# Side-chain swaps in a minibinder against a Pseudomonas DUF3060 protein

The target is a DUF3060 domain-containing protein from Pseudomonas.

Target sequence: MNRMQKLGGLLAGMALTALAQAEPLNIEGIGLSRDISCKGQDVNISGNANVIHLKGDCGAVEVSGSEHKVTLGTAKSLSVSGAEHEVVAERVNALSVDTLNNQVRTAVVAGEQSTPITVAGTGQKLDLRLEGETRLDVSGIEQQVRWSSDEPQVQLSGADNKVERQ

Starting binder sequence: MSESEEELKKKFLIKEFEKDPESYEKAVEYLEKVKDPEVKEELKKEIKDIMKRKVKEMVKQALQ

Computed backbone of the complex, before any changes:
């Protein structure tokens, strides 16, 4: 996917306010099982086939690699990339799902401005409860997005993508 | 575009996507436009197969 640009974006974003927040939690492994309480920190999950339960209020949660099973309470943002992940959250304030055959279920709660939800890649399956004004951008191939509650603005492109009210 | 032209364009885009993962967007854009259902199904299948192989390679590299 966008392999070169990931290296540049992470270094700049947290320097000025980090004094009030903990450093990101990095979970990398194969077949790990972890139960972690968030207190506002960002979380990065990578590797393969980890089972991660996040409790409390997380910052940005990033799930990459393959075949993770992740549950979480709340997050400022949730990004799911890579392949074959299963992610269930209670509620997030922004959502991005890409790459291959991920499954995500969560509420998405909009902020003061319209909240983006991006679905790209191939074969993603999402079940979303939408609260407030959201913008659902679905591209790629064979995406399946079901939404409920508040109607989003939908932009649909690609092939064999389905966005429907459940 | 004619059916033989669509077949040739399909083959070209598949080769480009094999070489460069950033051409995924162009391949999907063309997939939207293909009218011949056999060409459309084959292009869709090839894009998905290439994506699966590239993801497997990226995961293997990250785990080393």
């Amino acid at each position: 996917m966008n392999r070169m640009q990931k290296l540049g974006g992470l270094l700049a974003g947290m320097a000025l306010t980090a004094l009030a927040q903990a450093e990101p939690l990095n979970i990398e492994g194969i077949g790990l099982s972890r139960d972690i309480s968030c207190k506002g920190q960002d979380v990065n999950i990578s590797g393969n086939a980890n089972v991660i339960h996040l409790k409390g209020d997380c910052g940005a949660v990033e799930v990459s690699g393959s075949e993770h099973k992740v549950t979480l309470g709340t997050a400022k943002s949730l990004s799911v990339s890579g392949a074959e992940h299963e992610v269930v959250a209670e509620r997030v304030n922004a959502l991005s799902v890409d790459t291959l055959n991920n499954q995500v279920r969560t509420a998405v709660v909009a902020g003061e401005q319209s909240t983006p939800i991006t679905v790209a890649g191939t074969g993603q399956k999402l079940d979303l409860r939408l609260e407030g004004e959201t913008r659902l951008d679905v591209s790629g191939i064979e995406q399946q997005v079901r939404w409920s509650s508040d109607e989003p603005q939908v932009q649909l492109s690609g092939a064999d993508n389905k966005v429907e009210r459940q | 575009m004619s059916e033989s032209e669509e077949e040739l364009k399909k083959k070209f885009l598949i080769k480009e996507f094999e070489k460069d993962p950033e051409s995924y967007e162009k391949a999907v854009e063309y997939l939207e436009k293909v009218k011949d259902p056999e060409v459309k199904e084959e292009l869709k299948k090839e894009i998905k197969d290439i994506m699966k192989r590239k993801v497997k390679e990226m995961v293997k590299q990250a785990l080393q």

All structures and binding outcomes here are computed predictions, with no experiment behind them.

## Mutant 1: Glu32→Lys

Glu32, on the binder's helix 2, rests against the target's Gly158 and hydrogen-bonds to its backbone. The Glu32→Lys variant is predicted to bind far better than the starting design, and it becomes the running best.

Lys32 lies against target Gly158 and Ala159. Elsewhere, binder Tyr24 gains contact with target Gly140 and Ile141, and binder Lys40 forms a salt bridge with target Asp160, while binder Val28 leaves Gly140. A positive charge probably suits the neighborhood of Asp160 better than a negative one.

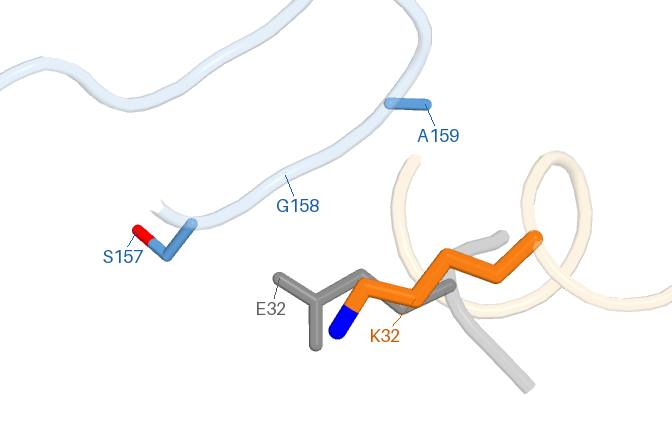
Glu32→Lys beside Ser157, Gly158 and Ala159, with the old side chain in gray, the new one in orange and target residues in blue. The close-ups each come from a single predicted structure, whose polar contacts are dashed; the description keeps to bonds found in a majority of the models.

## Mutant 2: Met51→Gln

Met51, on the binder's helix 3, nestles against target Thr99, Leu100 and Thr122. The predicted verdict on Met51→Gln is reduced binding, so methionine stays.

Glutamine keeps Leu100 and hydrogen-bonds to Thr122 but loses Thr99. An amide must shed water to enter an interface, and the new bond may not repay that cost.

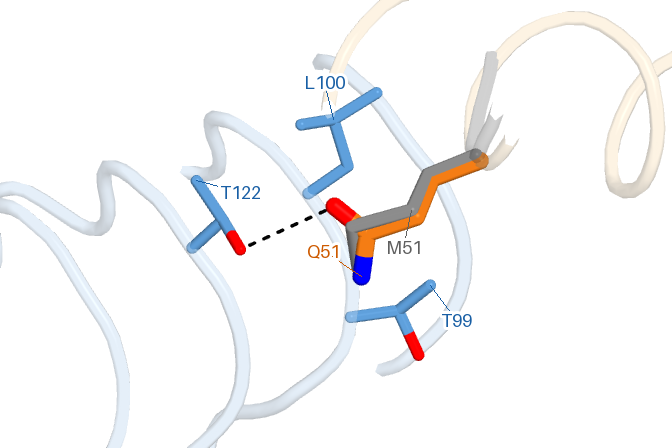
Met51→Gln with target Thr99, Leu100 and Thr122.

## Mutant 3: Leu63→Phe

Near the end of helix 3, binder Leu63 touches target Glu28, Ile30 and Gly47. For Leu63→Phe, binding is expected to hold about level, and the running best keeps leucine.

The ring retains those partners and adds target Gly29. This patch seems to accept a larger hydrophobic group without rewarding it.

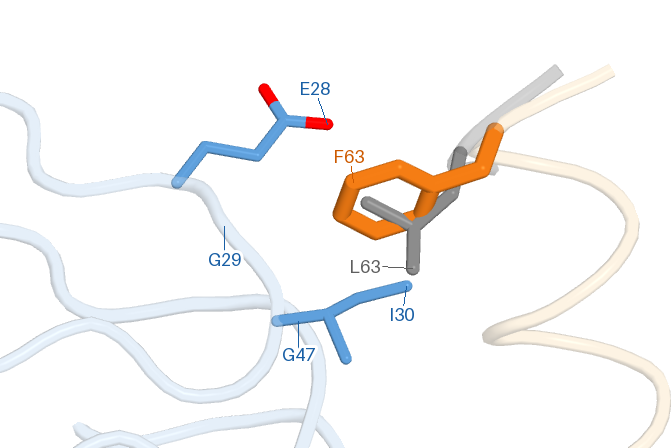
Leu63→Phe with target Glu28, Gly29, Ile30 and Gly47.

## Mutant 4: Val59→Glu

Binder Val59, on helix 3, sits against the target's loop residues Gly47 and Gly65. The Val59→Glu variant is predicted to bind far worse and is dropped.

The mutant cannot be placed reliably on the target, so its contacts are unknown. Glycines leave their backbone exposed, a surface that plausibly suits compact valine better than a longer, charged group.

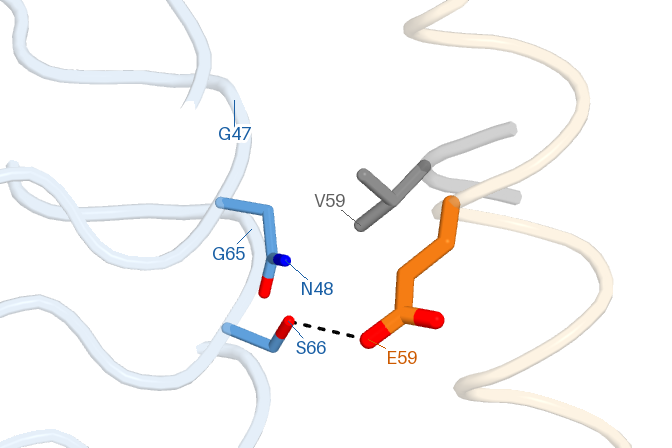
Val59→Glu with target Gly47, Asn48, Gly65 and Ser66.

## Mutant 5: Lys32→Phe

The running best carries Lys32, which contacts target Gly158 and Ala159. The computed verdict on Lys32→Phe is sharply reduced binding, and lysine remains.

No dependable bound arrangement emerges. The swap removes a positive charge and puts a rigid ring in place of a flexible chain, and either change could be responsible.

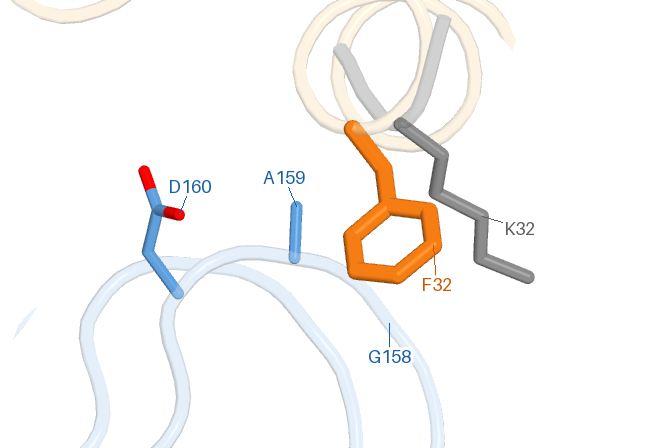
Lys32→Phe, with the variant laid onto the earlier design's pose, beside target Gly158, Ala159 and Asp160.

## Mutant 6: Ile47→Phe

Binder Ile47, on helix 3, makes a hydrophobic contact with target Ile141. For Ile47→Phe, binding is expected to fall steeply, so isoleucine is retained.

The binder's position becomes uncertain. Since both side chains are nonpolar, shape is the likely problem: the ring may not fit where isoleucine does.

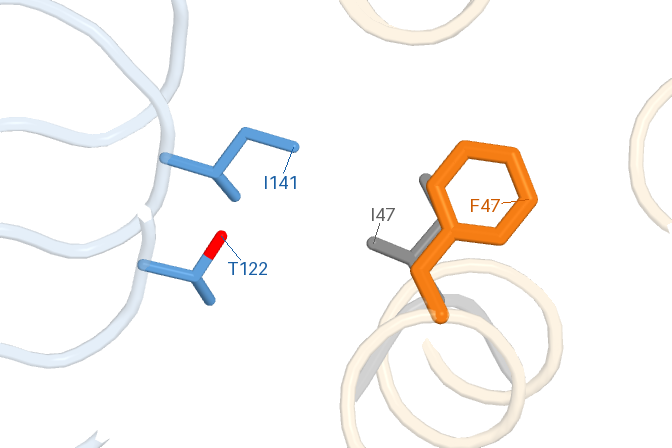
Ile47→Phe with target Thr122 and Ile141.

## Mutant 7: Met51→His

Binder Met51 spans target Thr99, Leu100 and Thr122. The Met51→His variant is discarded, with far worse predicted binding.

The modelled complex is too uncertain to read contacts from. Histidine, like glutamine, is more polar than methionine, and it is also stiffer. Together the swaps suggest that this site prefers a pliable, nonpolar chain.

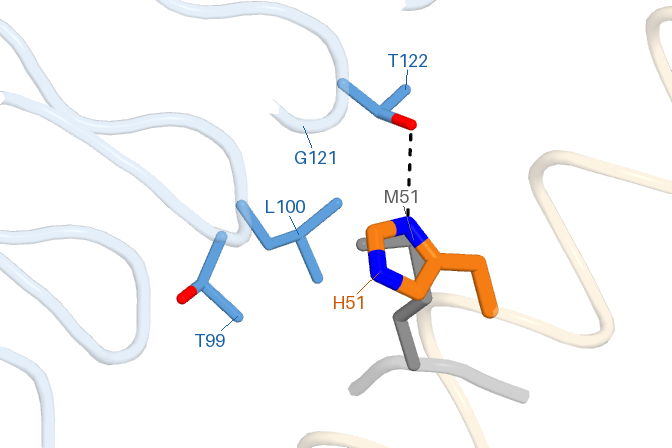
Met51→His with target Thr99, Leu100, Gly121 and Thr122.

## Mutant 8: Leu63→Arg

Binder Leu63 covers the target's strand residues Glu28 and Ile30, along with Gly47. The predicted verdict on Leu63→Arg is greatly reduced binding, and the running best stands.

Arginine could in principle pair with Glu28, but no convincing placement of the binder appears. Bringing a bulky, charged group up to Ile30 probably costs more than any such attraction returns.

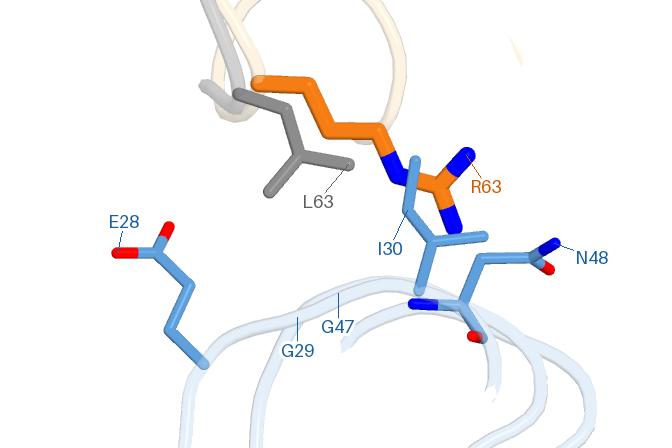
Leu63→Arg, with the variant laid onto the earlier design's pose, beside target Glu28, Ile30, Gly47 and Asn48.

## Mutant 9: Tyr24→Met

Binder Tyr24, on helix 2, lies against target Gly121, Gly140 and Ile141, and hydrogen-bonds to Thr122 and the backbones of Gly121 and Ile141. For Tyr24→Met, binding is expected to fall, so tyrosine stays.

Methionine still reaches Gly121 and Ile141 but loses Gly140 and the hydrogen bonds. Nonpolar contact apparently replaces only part of what a ring with a hydroxyl provides.

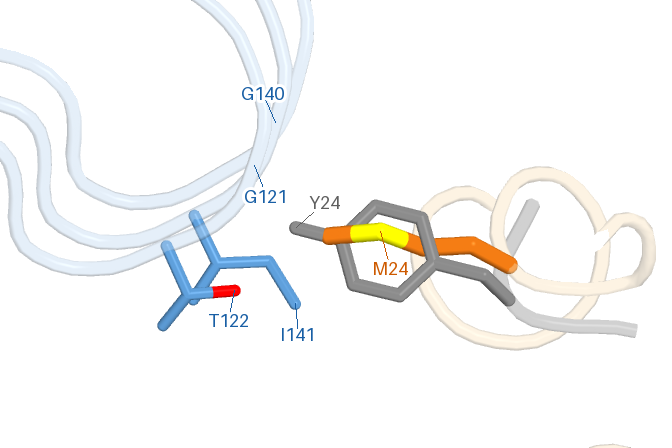
Tyr24→Met with target Gly121, Thr122, Gly140 and Ile141.

## Mutant 10: Leu31→Lys

On helix 2, binder Leu31 leans on target Ile141 and Ala159. The Leu31→Lys variant is predicted to bind far worse and is set aside.

Where this mutant would sit is unclear. Leucine's partners have nonpolar side chains, which likely offer lysine's charge nothing in exchange for lost water.

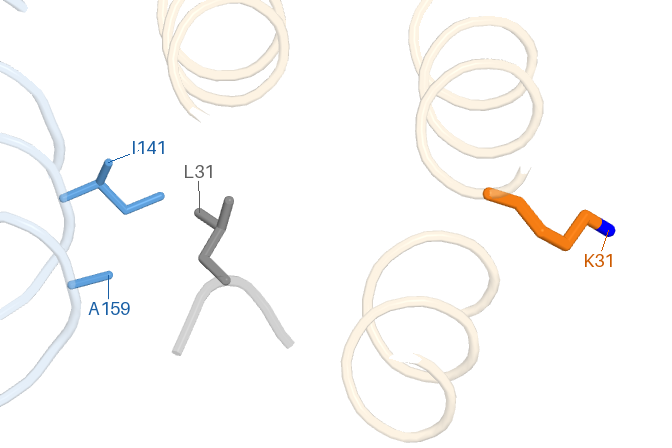
Leu31→Lys, with the variant laid onto the earlier design's pose, beside target Ile141 and Ala159.

## Mutant 11: Lys52→Leu

In the running best, Lys52 on helix 3 forms a salt bridge with target Glu84. The computed verdict on Lys52→Leu is improved binding, and Leu52 joins Lys32 in the new running best.

Leucine gives up the bridge and settles against target Leu100. Exposed salt bridges often contribute little because water competes for both charges, so covering Leu100 is plausibly the better trade.

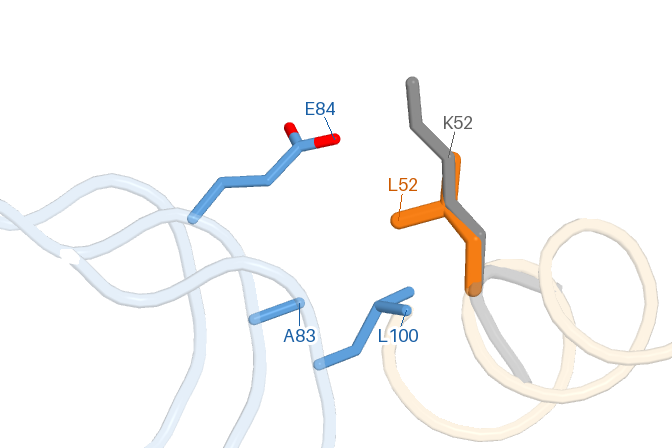
Lys52→Leu with target Ala83, Glu84 and Leu100.

## Mutant 12: Leu63→Asn

Binder Leu63 still meets target Glu28, Ile30 and Gly47. For Leu63→Asn, binding is expected to decline, and the swap is not carried forward.

Asparagine only grazes Glu28 and Ile30 and loses Gly47. It branches much as leucine does, so the loss probably reflects its polarity and somewhat smaller size.

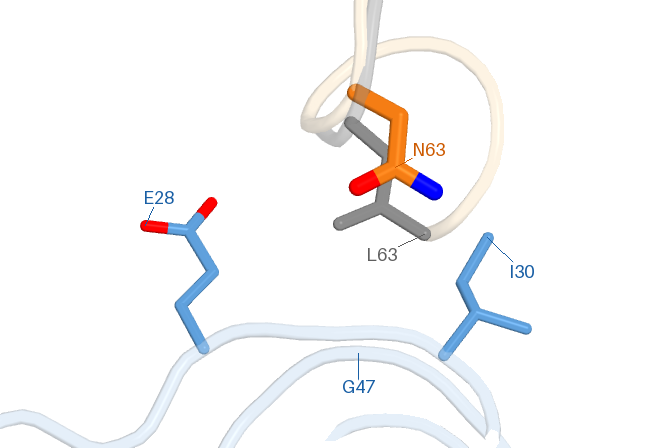
Leu63→Asn with target Glu28, Ile30 and Gly47.

## Mutant 13: Leu31→Ala

In the current running best, Leu31 contacts target Ile141. The Leu31→Ala variant is dropped because it is predicted to bind worse.

Alanine merely brushes target Ala159. Binder Val28 picks up target Gly140, but binder Tyr24 loses both its packing and its backbone hydrogen bond with Ile141. Leucine's nonpolar bulk may therefore help seat Tyr24 as well as cover Ile141.

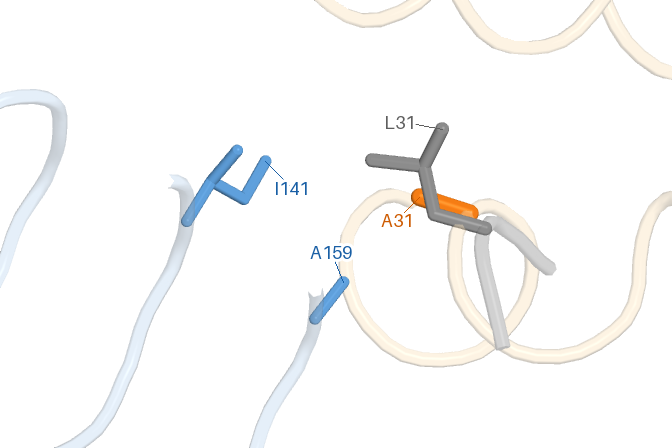
Leu31→Ala with target Ile141 and Ala159.

## Mutant 14: Lys32→Leu

Binder Lys32 runs alongside the target loop bearing Gly158 and Ala159. The predicted verdict on Lys32→Leu is much weaker binding, so lysine is kept.

Leucine touches only Ala159, a modest change in contacts for so large a loss. Glutamate, phenylalanine and leucine all fare far worse than lysine, which suggests that positive charge matters here even without a direct salt bridge.

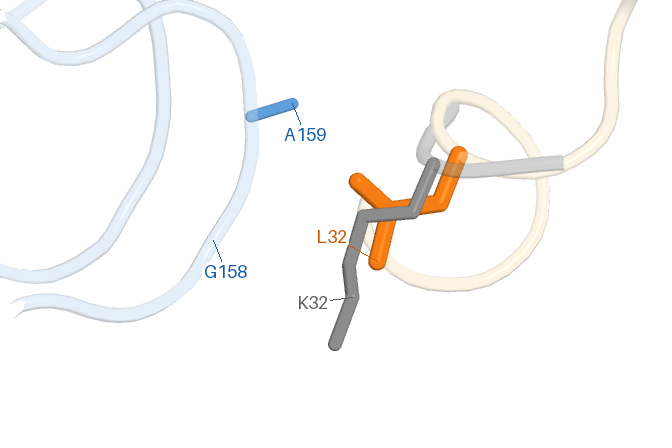
Lys32→Leu with target Gly158 and Ala159.

## Mutant 15: Leu52→Gln

Binder Leu52 rests on target Leu100. For Leu52→Gln, binding is expected to drop sharply, and leucine stays.

Glutamine keeps Leu100 and adds a hydrogen bond to target Glu84, while binder Tyr24 loses its bond to the backbone of target Ile141. A polar amide may cover Leu100 poorly, though the contacts do not fully explain the size of the loss.

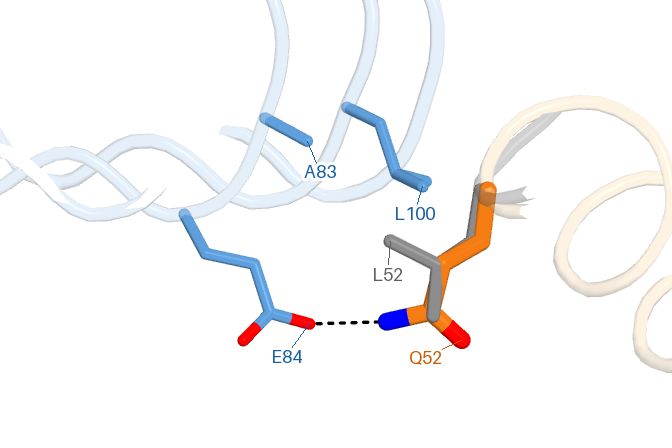
Leu52→Gln with target Ala83, Glu84 and Leu100.

## Mutant 16: Leu52→Tyr

This swap also replaces binder Leu52, whose partner is target Leu100. The Leu52→Tyr variant brings no clear gain or loss in predicted binding, so the running best is unchanged.

Tyrosine contacts target Glu84 and Leu100 and hydrogen-bonds to Glu67, while binder Lys56 gains a hydrogen bond to target Asn48. The ring probably supplies the same nonpolar cover as leucine, with the polar contacts adding little on balance.

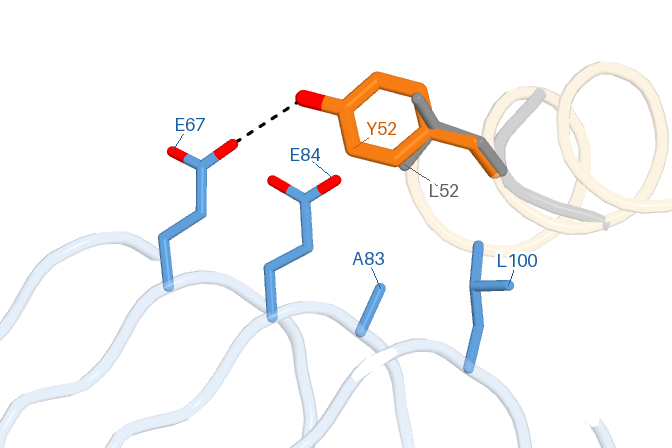
Leu52→Tyr with target Glu67, Ala83, Glu84 and Leu100.

## Mutant 17: Leu63→Lys

Binder Leu63 lies across target Glu28, Ile30 and Gly47. The computed verdict on Leu63→Lys is reduced binding, and leucine remains.

Lysine keeps only Ile30 and makes no salt bridge with Glu28. Binder Tyr24 also loses its packing against target Gly121. As with arginine and asparagine, the likely cost is poorer hydrophobic cover for this patch.

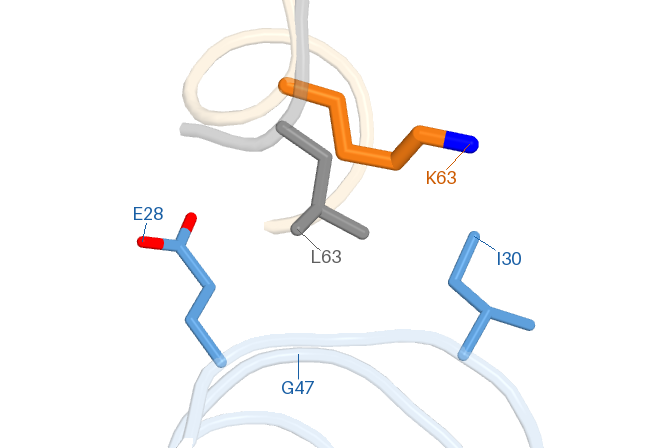
Leu63→Lys with target Glu28, Ile30 and Gly47.

## Mutant 18: Lys56→Thr

Binder Lys56, on helix 3, forms a salt bridge with target Glu67. For Lys56→Thr, binding is expected to fall, so lysine is retained.

Threonine finds no lasting partner on the target, presumably because it is short and uncharged. Unlike Lys52→Leu, this swap surrenders a salt bridge without a hydrophobic contact to replace it.

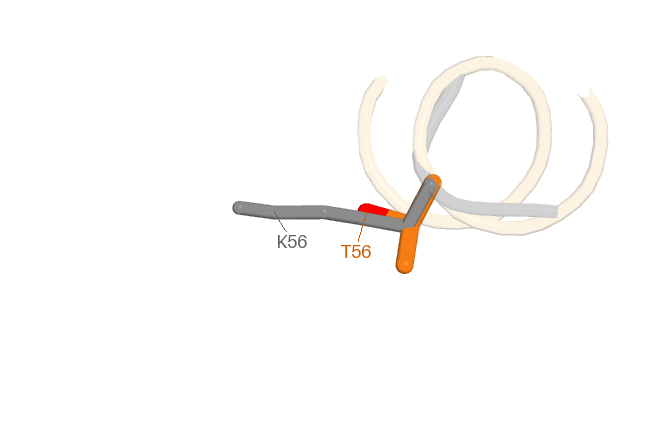
Lys56→Thr, with the old binder laid onto the new pose and no target residue near enough to be drawn.

## Mutant 19: Tyr24→Lys

Binder Tyr24 engages target Gly121, Thr122, Gly140 and Ile141 through packing and hydrogen bonds. The Tyr24→Lys variant is predicted to bind far worse and is dropped.

Lysine makes only glancing contact with Gly121. Methionine preserves some packing and suffers less, so the site appears to value both tyrosine's nonpolar surface and its hydrogen bonding.

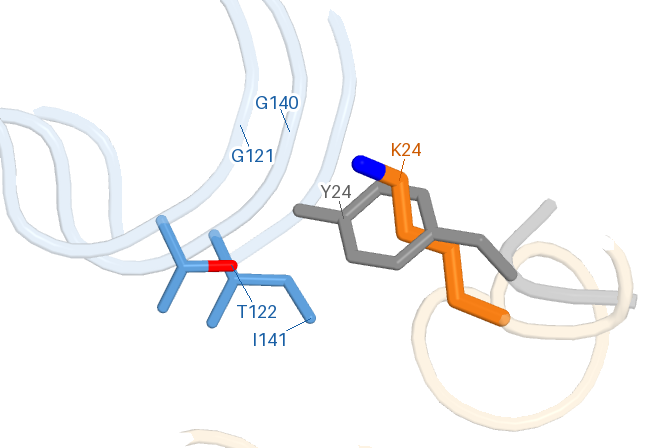
Tyr24→Lys with target Gly121, Thr122, Gly140 and Ile141.

## The final design

The overall best design carries Glu32→Lys and Lys52→Leu. It is predicted to bind far better than the starting design, and its interface is modelled with confidence.

Final binder sequence: MSESEEELKKKFLIKEFEKDPESYEKAVEYLKKVKDPEVKEELKKEIKDIMLRKVKEMVKQALQ

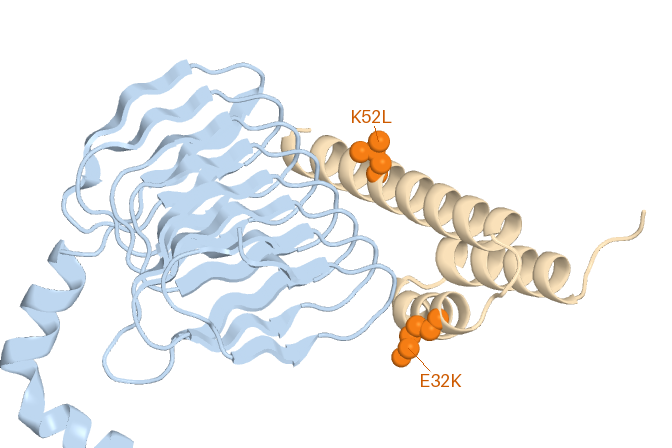
The whole final complex, with the target in pale blue, the binder in pale orange and the side chains that differ from the start as orange spheres.

## What this target wants from a binder

The predictions favor well-fitted nonpolar side chains over the target's hydrophobic residues and loop glycines. Around target Ile141, that means tyrosine at binder position 24, with its hydrogen bonds, plus leucine at 31 and isoleucine at 47. At target Leu100, they favor flexible methionine at binder position 51 and leucine or tyrosine at 52. Further along the binder, valine at 59 suits target Gly47 and Gly65, and leucine or phenylalanine at 63 suits target Ile30.

Positive charge is favored at particular binder positions: lysine at 32, beside the target's Asp160 loop, and at 56, opposite target Glu67. Binder Lys40, Lys44 and Lys48 also form modelled salt bridges in the target's Glu142 and Asp160 region, although no swap tests them.

The predictions argue against the polar or charged replacements tried at binder positions 31, 51, 59 and 63, and against glutamine at 52. They also disfavor losing tyrosine at 24, shortening 31 or 56, placing phenylalanine at 47, and making 32 acidic or hydrophobic. At 51 and 52, a new hydrogen bond is not predicted to make up for lost hydrophobic character.